# Fitting a helical minibinder to the loops of a Rieske domain

A protein surface made mostly of loops poses a mixed chemical problem. Hydrophobic side chains lie beside charged ones and exposed backbone, so a binder must cover the greasy patches without burying polar groups that have no partner. The target here, a Rieske domain-containing protein from Bilateria, presented such a surface to a helical minibinder of 77 residues.

Target sequence: MQNSYKIFIPVDGIKYSDLFDWSDPTQKCKVVQTTIQRPGLLRQNSRTGSLINCNEQKIALFRHGEDVFAINEKCPHAGGPLHLGDIEEMPDNTLCIRCPWHSWRFDLLTGKVRMPKGQNREAKVYPVNVAENGQLSIGFDEFNARYFSGDIDF

Starting binder sequence: SNYSEAELRLIMKEIYYLYYALYKQGGEVNEKEFYRSIGDLMHEKGLSDEDMEVIGDIIYTDEFYDALDQVIEENNQ

The two are predicted to dock like this:
């Protein structure tokens, strides 16, 4: 089993309160904030995640109630735009993101494919810290080594 | 891969005209609808997962966004 240290990098330009809340059935169309430049003719007035750059990676952020999930923007199947997918609750209460291109569903906590079954591919997921003032930070592996917390002499 | 690079470039042109078609409906384009329609187009053409990944890489480039602006400019005459 492999552990790594996490480095939390603040997300610029977007806070917790800016995220569309997928758990709120009464939330109407909201301008979803993003830190990635888009053409001025594209409008964003739909239920979506937020696309950001953090640590030189494109990341999709999803808020569901008090929880915030971060997943790499590019679907590991064929590169589809995960922030534009829909959040679905599976019968076992697992939250998944459904990619809009092939409807592959990824567990938001683990990145594992929930549908279609039998797939080895995983979406890359990241821990998110939400500060009291709404500042978001995303955890990245600084060094992916074979160190275990508490089990290996360094 | 089902498609040559030249054939993928032709598919990219269809994507630009898909954007223009959506623009004509209301003068701006819903981003979620557009990107879902890209997926639908590629599915209808039977692109392999590898070919779709090539298209997926292109849509994050500055050149792609420049082409979206250009298709509006060239066809609003």

All structures and binding effects described here came from calculation, not from experiment. Each variant was built on the baseline, meaning the best design up to that point, and compared with it. Mutations always refer to the binder.

## The binder's loop and central helices

The first variant combined N30R with G56Q. Binder N30, in the loop before helix 2, hydrogen-bonded to target S46, while G56 in helix 3 grazed target G79 and W101. The pair came out far behind in the prediction, with no reliable binding arrangement. Either larger side chain may have crowded the target.

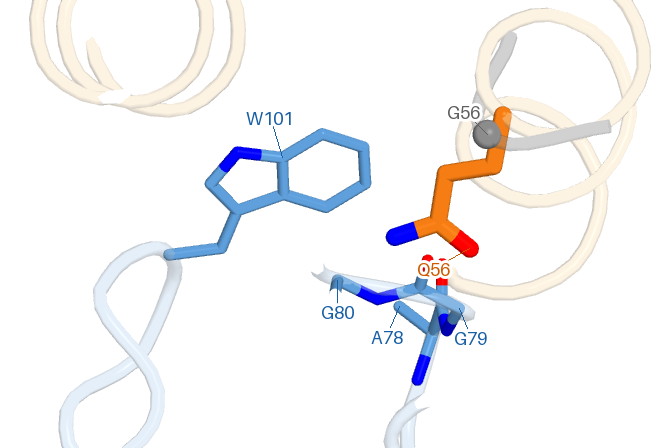
G56Q overlaid on the baseline pose, with the old residue gray, the new one orange, and target A78, G79, G80 and W101 blue. The close-ups each come from a single predicted structure, whose polar contacts are dashed; a bond that most other predictions lack is treated as absent in the text.

E28G replaced a loop glutamate that formed a salt bridge with target R43, and M42W replaced a helix 2 methionine resting against target W101. The calculation strongly disfavored this variant and could not place it with confidence. Glycine may have loosened the loop, or tryptophan may have been too bulky beside the target's own indole ring.

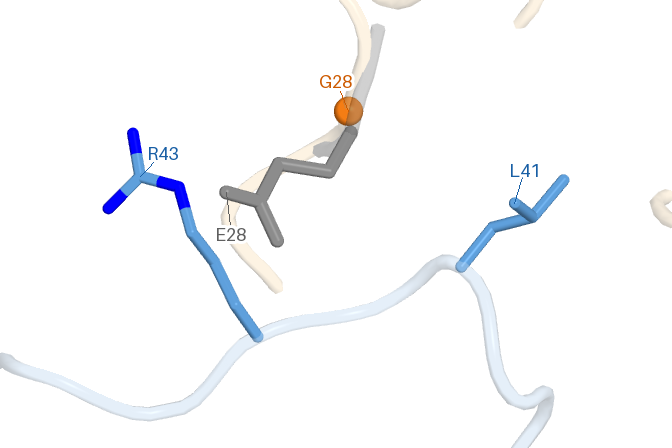
E28G overlaid on the baseline pose, near target L41 and R43.

Next came K32R and G56E. Binder K32, in helix 2, lay against target S46, T48 and L84, hydrogen-bonded to the backbone of target R47 and paired with target D86. Binder G56 sat near target G79 and W101. This variant fell far behind in the prediction and had no dependable pose. Arginine preserved the charge, so a glutamate forced into a narrow space was a plausible cause, though it was not tested alone.

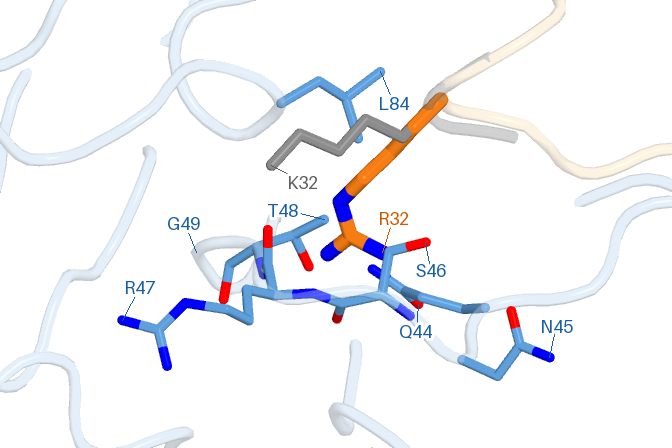
K32R overlaid on the baseline pose, beside target S46, R47, T48 and L84.

## Helices 3 and 4

E44K reversed a charge in helix 2 that had no lasting target contact, while D69E lengthened a helix 4 aspartate that only brushed target P39. The calculation favored the pair, and both mutations entered the baseline.

Binder E69 now formed a salt bridge with target R38 and leaned on target L41. Elsewhere, binder Y19 gained packing and a hydrogen bond to the backbone at target L41, and binder F34 met target L42, while binder Y23, V29 and E31 gave up contacts in that region. Glutamate's extra methylene probably brought the charge within reach of the arginine, although E44K may also have contributed.

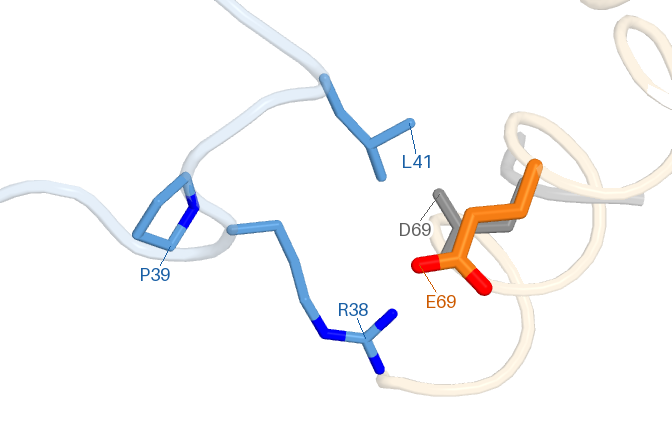
D69E beside target R38, P39 and L41.

E50K and G56S both changed helix 3. Binder E50 had no regular partner on the target, and G56 was in glancing contact with target G79 and W101. This variant came out ahead in the prediction and became the baseline.

Binder S56 nestled against target G79 and W101 and hydrogen-bonded to the backbone of that glycine. Farther away, binder E31 gained hydrogen bonds to target Q37 and H83. Serine seemed small enough to fit where glutamine and glutamate had not, while offering a hydroxyl to exposed backbone. Its share of the gain could not be separated from that of E50K.

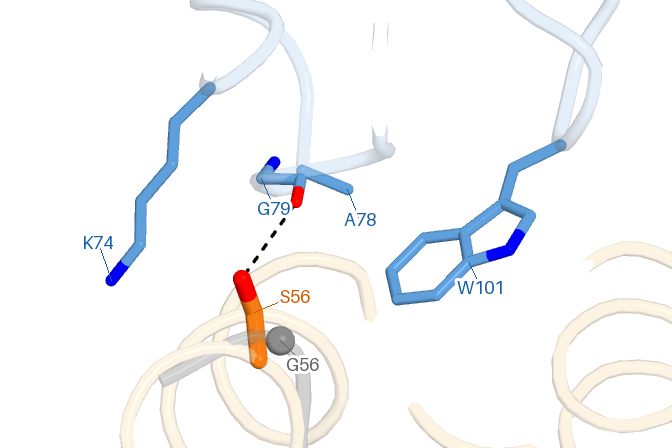
G56S among target K74, A78, G79 and W101.

S56P then replaced that serine and its bond to target G79, together with D62F at a helix 4 position that skimmed target R38. The result was heavily disfavored by the calculation, and no convincing complex emerged. Proline lacks both the hydroxyl and the amide hydrogen that a helix uses, so it may have distorted helix 3. Removing an acid near the target's arginine could have added to the cost.

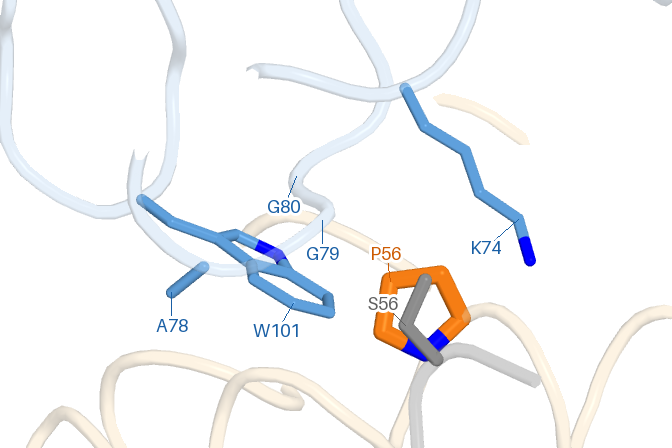
S56P overlaid on the baseline pose, near target A78, G79 and W101.

I11V shortened a helix 1 residue with no persistent target contact, and M52K replaced a helix 3 methionine lying against target A78 and H102. The prediction was about level with the baseline, so neither was kept. Binder K52 retained the packing and added a hydrogen bond to target H102. Lysine's long hydrocarbon stem apparently stood in for methionine, and the new bond brought no net benefit.

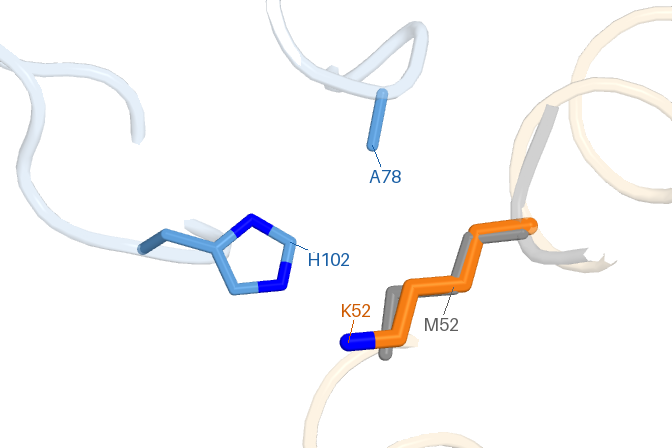
M52K beside target A78 and H102.

## Helix 2 and its neighbors

K32Y was paired with L41F in helix 2. Binder K32 touched target S46 and L84 and made polar links to target D86 and the R47 backbone, whereas binder L41 had no stable target contact. The variant finished far behind in the prediction.

Binder Y32 kept only the packing against target L84, and the neighboring contacts rearranged, breaking the salt bridge between binder E28 and target R43. Loss of lysine's charged tip was a likely cause, though phenylalanine might also have disturbed the binder's own packing.

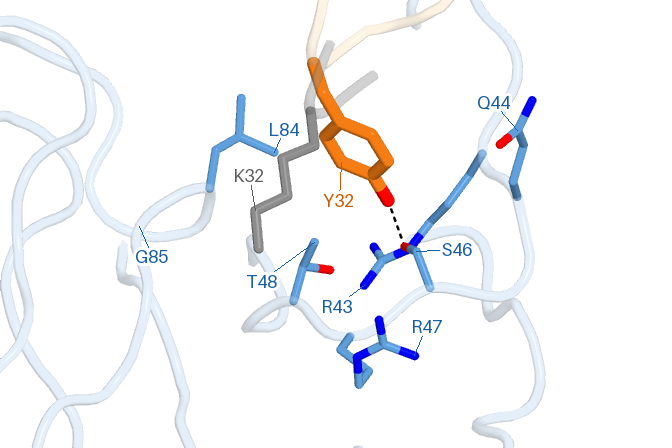
K32Y near target S46, R47, T48 and L84.

N30S and E31N shortened adjacent residues at the start of helix 2. Binder N30 hydrogen-bonded to target N45 and S46. Binder E31 hydrogen-bonded to target Q37, Q44 and H83 and rested on target L42 and L84. The calculation found little difference, and the baseline stood.

Binder S30 still bonded to target N45, while N31 retained the leucine contacts and a main-chain hydrogen bond with target R43. The glutamate's side-chain hydrogen bonds therefore appeared dispensable, at least in this pairing.

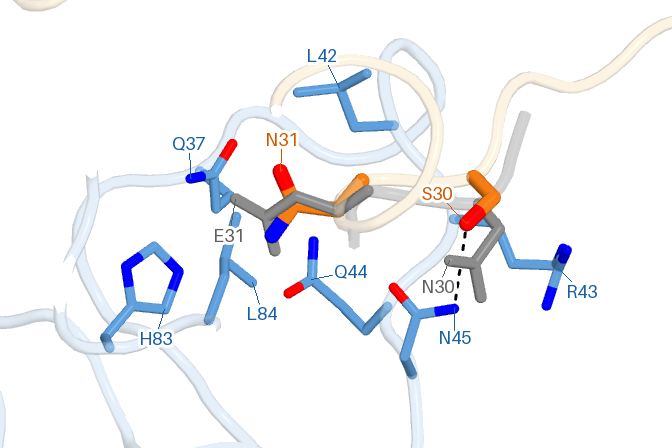
N30S and E31N with target Q37, L42, R43, Q44, N45, H83 and L84.

G39S added a side chain where helix 2 lightly met target W101, and M52P replaced the methionine against target A78 and H102. This combination was strongly disfavored by the calculation, which left its placement uncertain. Since lysine had been tolerated at binder position 52, disruption of the helix by proline was a reasonable suspect, as was crowding by the serine.

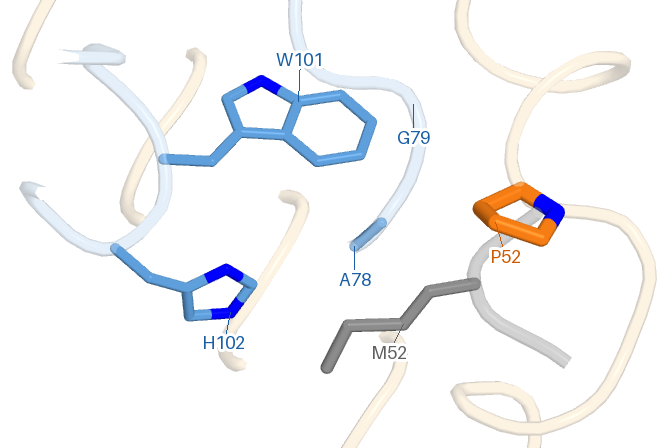
M52P near target A78, G79, W101 and H102.

## The flanks of the interface

E28P removed the loop glutamate paired with target R43, while D49E extended a helix 3 aspartate that touched and hydrogen-bonded to target H77. The variant roughly tied with the baseline in the prediction and was not carried forward.

Binder P28 lay against target G40, L41 and L42, with a backbone hydrogen bond to target R43. Binder E49 held on to target H77 and added a salt bridge to target R121, but binder Y19 and V29 lost their packing on target L42. Gains and losses may have cancelled, and the salt bridge at binder position 28 looked replaceable.

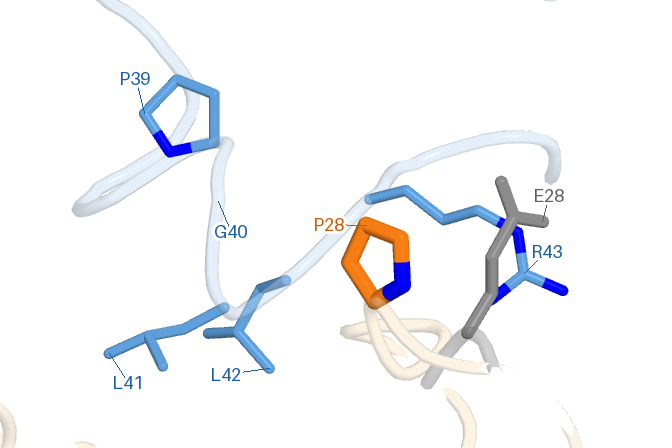
E28P beside target G40, L41, L42 and R43.

Y60F and L68F introduced phenylalanines into helices 3 and 4. Binder Y60 lay across target K58, E73 and K74 and hydrogen-bonded to that glutamate, while binder L68 just reached target L41. The prediction put this variant far behind, without a trustworthy pose. The missing tyrosine hydroxyl may have mattered on so charged a patch, but extra bulk at binder position 68 was an alternative explanation.

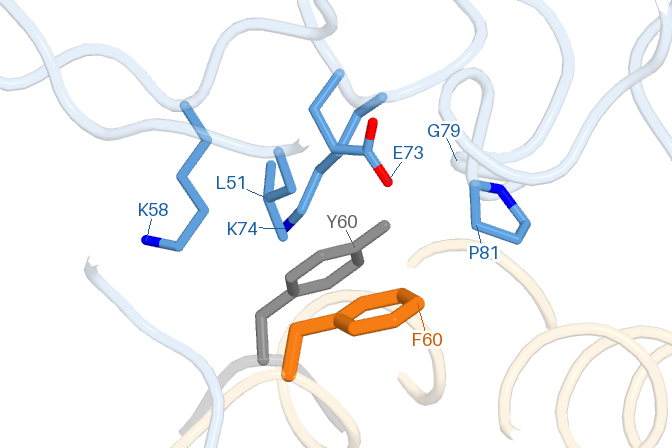
Y60F overlaid on the baseline pose, near target K58, E73 and K74.

E31N returned, this time with N30Y. The original asparagine bonded to target N45 and S46, and the glutamate to target Q37, Q44 and H83. The calculation disfavored the pair by a wide margin and produced no credible docking. Because E31N had been tolerated alongside serine on the same baseline, the difference pointed to binder Y30. Its ring was probably too large for this polar stretch of target loop.

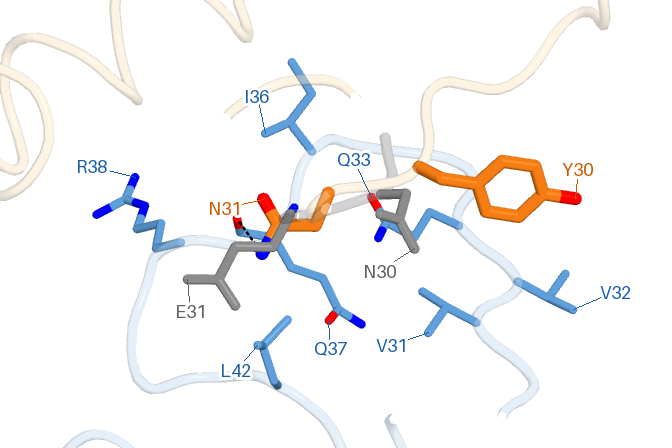
N30Y and E31N with target residues including I36, Q37, R38 and L42.

D49I and M52V altered helix 3, where the aspartate hydrogen-bonded to target H77 and the methionine covered target A78 and H102. They came out far behind in the prediction, with the binding geometry unresolved. Isoleucine's side chain cannot hydrogen-bond as aspartate and glutamate did, and valine lacks the reach of methionine or lysine. Both also branch close to the backbone, which may have weakened the helix.

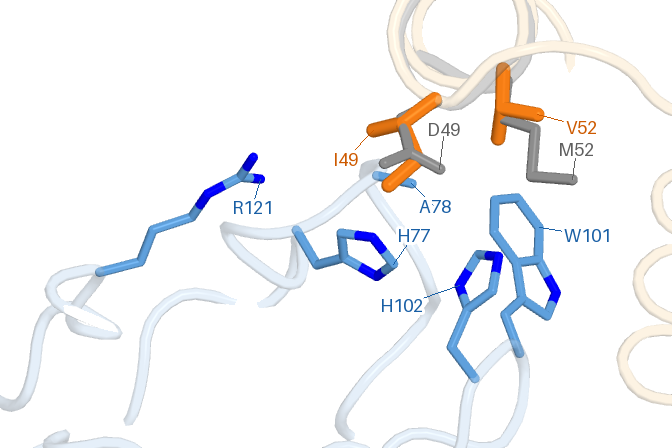
D49I and M52V overlaid on the baseline pose, near target H77, A78 and H102.

E31L replaced the glutamate bonded to target Q37, Q44 and H83, and Y60W replaced the tyrosine bonded to target E73. The calculation strongly disfavored the result.

Binder L31 kept its packing and the main-chain bond to target R43 but lost the side-chain hydrogen bonds. Binder W60 touched target L51, K58, E73 and P81, losing the hydrogen bond to target E73 and the contact with target K74. As asparagine had been tolerated at binder position 31, tryptophan seemed the likelier cause, although leucine may have suited its polar neighbors poorly.

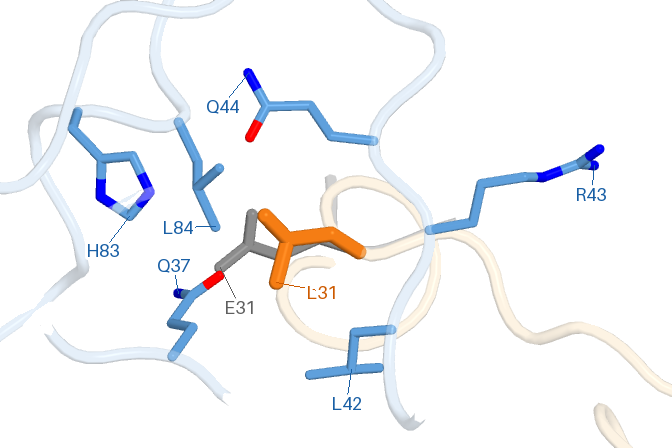
E31L among target Q37, L42, R43, Q44, H83 and L84.

Another variant joined K32Y to E53L. The lysine engaged target S46, R47, L84 and D86, and the helix 3 glutamate rested on target A78. This design came out behind in the prediction.

Binder L53 still met target A78, but Y32 again touched only target L84. The binder shifted, and its Y19 and V29 lost their packing on target L42. The repeated pattern supported a role for lysine's polar contacts, though tyrosine was never tested alone.

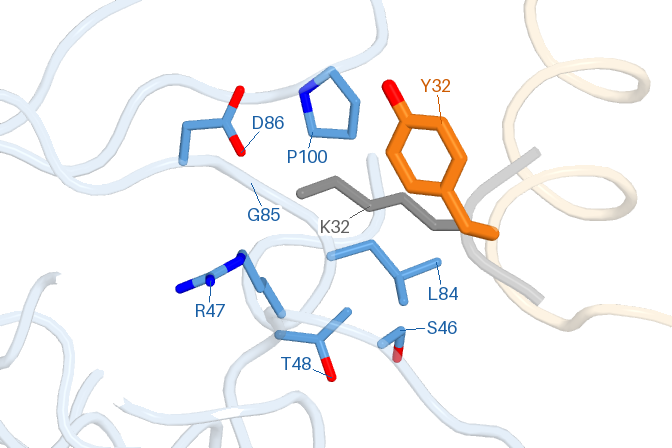
K32Y with target S46, R47, L84 and D86.

V29L enlarged a loop valine that touched target L42 and shared a main-chain hydrogen bond with target R43. Its partner, Y60Q, replaced the ring lying across target K58, E73 and K74. The variant landed far behind in the prediction and could not be positioned reliably. Glutamine can hydrogen-bond but probably could not replace tyrosine's flat surface, and leucine may have strained the loop.

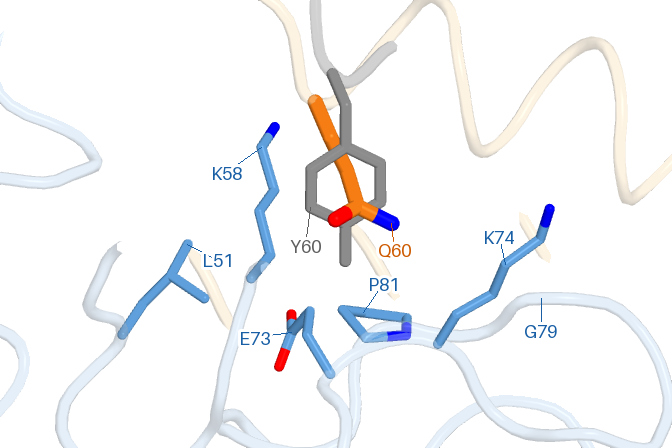
Y60Q near target L51, K58, E73 and K74.

E28R reversed the charge facing target R43, and G39D replaced the glycine that grazed target W101. The calculation heavily disfavored this pair and gave no well-defined complex. Given the earlier tolerance of proline at binder position 28, the lost salt bridge alone seemed an insufficient reason. Repulsion between arginines, or an aspartate pressed against the target's tryptophan, was more plausible.

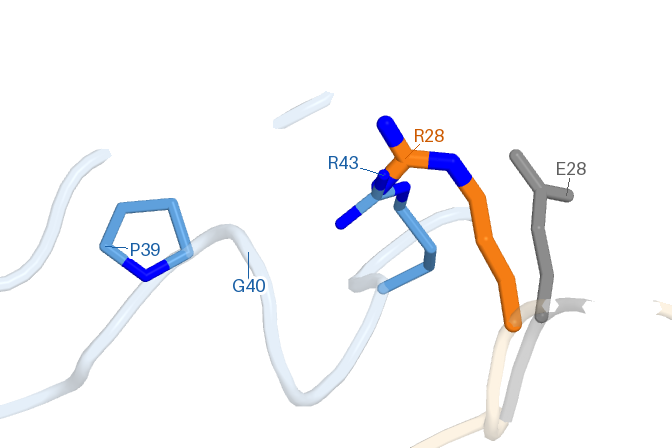
E28R overlaid on the baseline pose, near target P39, G40 and R43.

## The interface as a whole

The best design carried E44K, E50K, G56S and D69E. It came out far ahead of the starting binder in the prediction, with a confidently modelled interface.

Final binder sequence: SNYSEAELRLIMKEIYYLYYALYKQGGEVNEKEFYRSIGDLMHKKGLSDKDMEVISDIIYTDEFYDALEQVIEENNQ

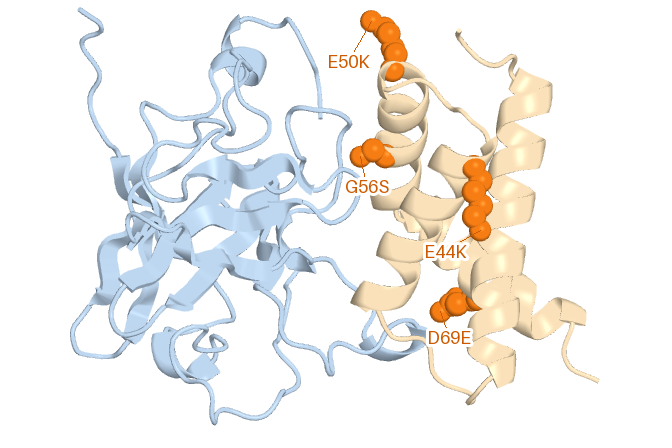
The final complex, with the target pale blue, the binder pale orange and the side chains that differ from the start as orange spheres.

The predictions favored modest extensions that reached a nearby partner: serine at binder position 56 for the backbone of target G79, and glutamate at binder position 69 for target R38 and L41. Each arrived with a lysine, at binder position 50 or 44, whose contribution the contacts did not explain.

The modelled interface also rested on binder K32, with its charge directed at target D86, and binder Y60, with both a ring and a hydroxyl for the patch around target E73. Binder Y19, V29, F34 and Y65 covered target L42, while binder M42 and I59 covered target W101. There was some latitude, as the calculation accepted a small polar residue at binder position 30, glutamate or asparagine at 31, glutamate or proline at 28, either acid at 49, and a long, flexible side chain at 52.

The predictions disfavored designs with proline in helix 3, large side chains at binder positions 30 or 56, branched hydrophobic residues at 49 and 52, or glycine or arginine at 28. The same held for every replacement tried for binder K32, G39 or Y60. Because mutations came in pairs, most of these warnings remained inferences, but together they favored keeping the helices regular, the close approaches small and the polar groups partnered.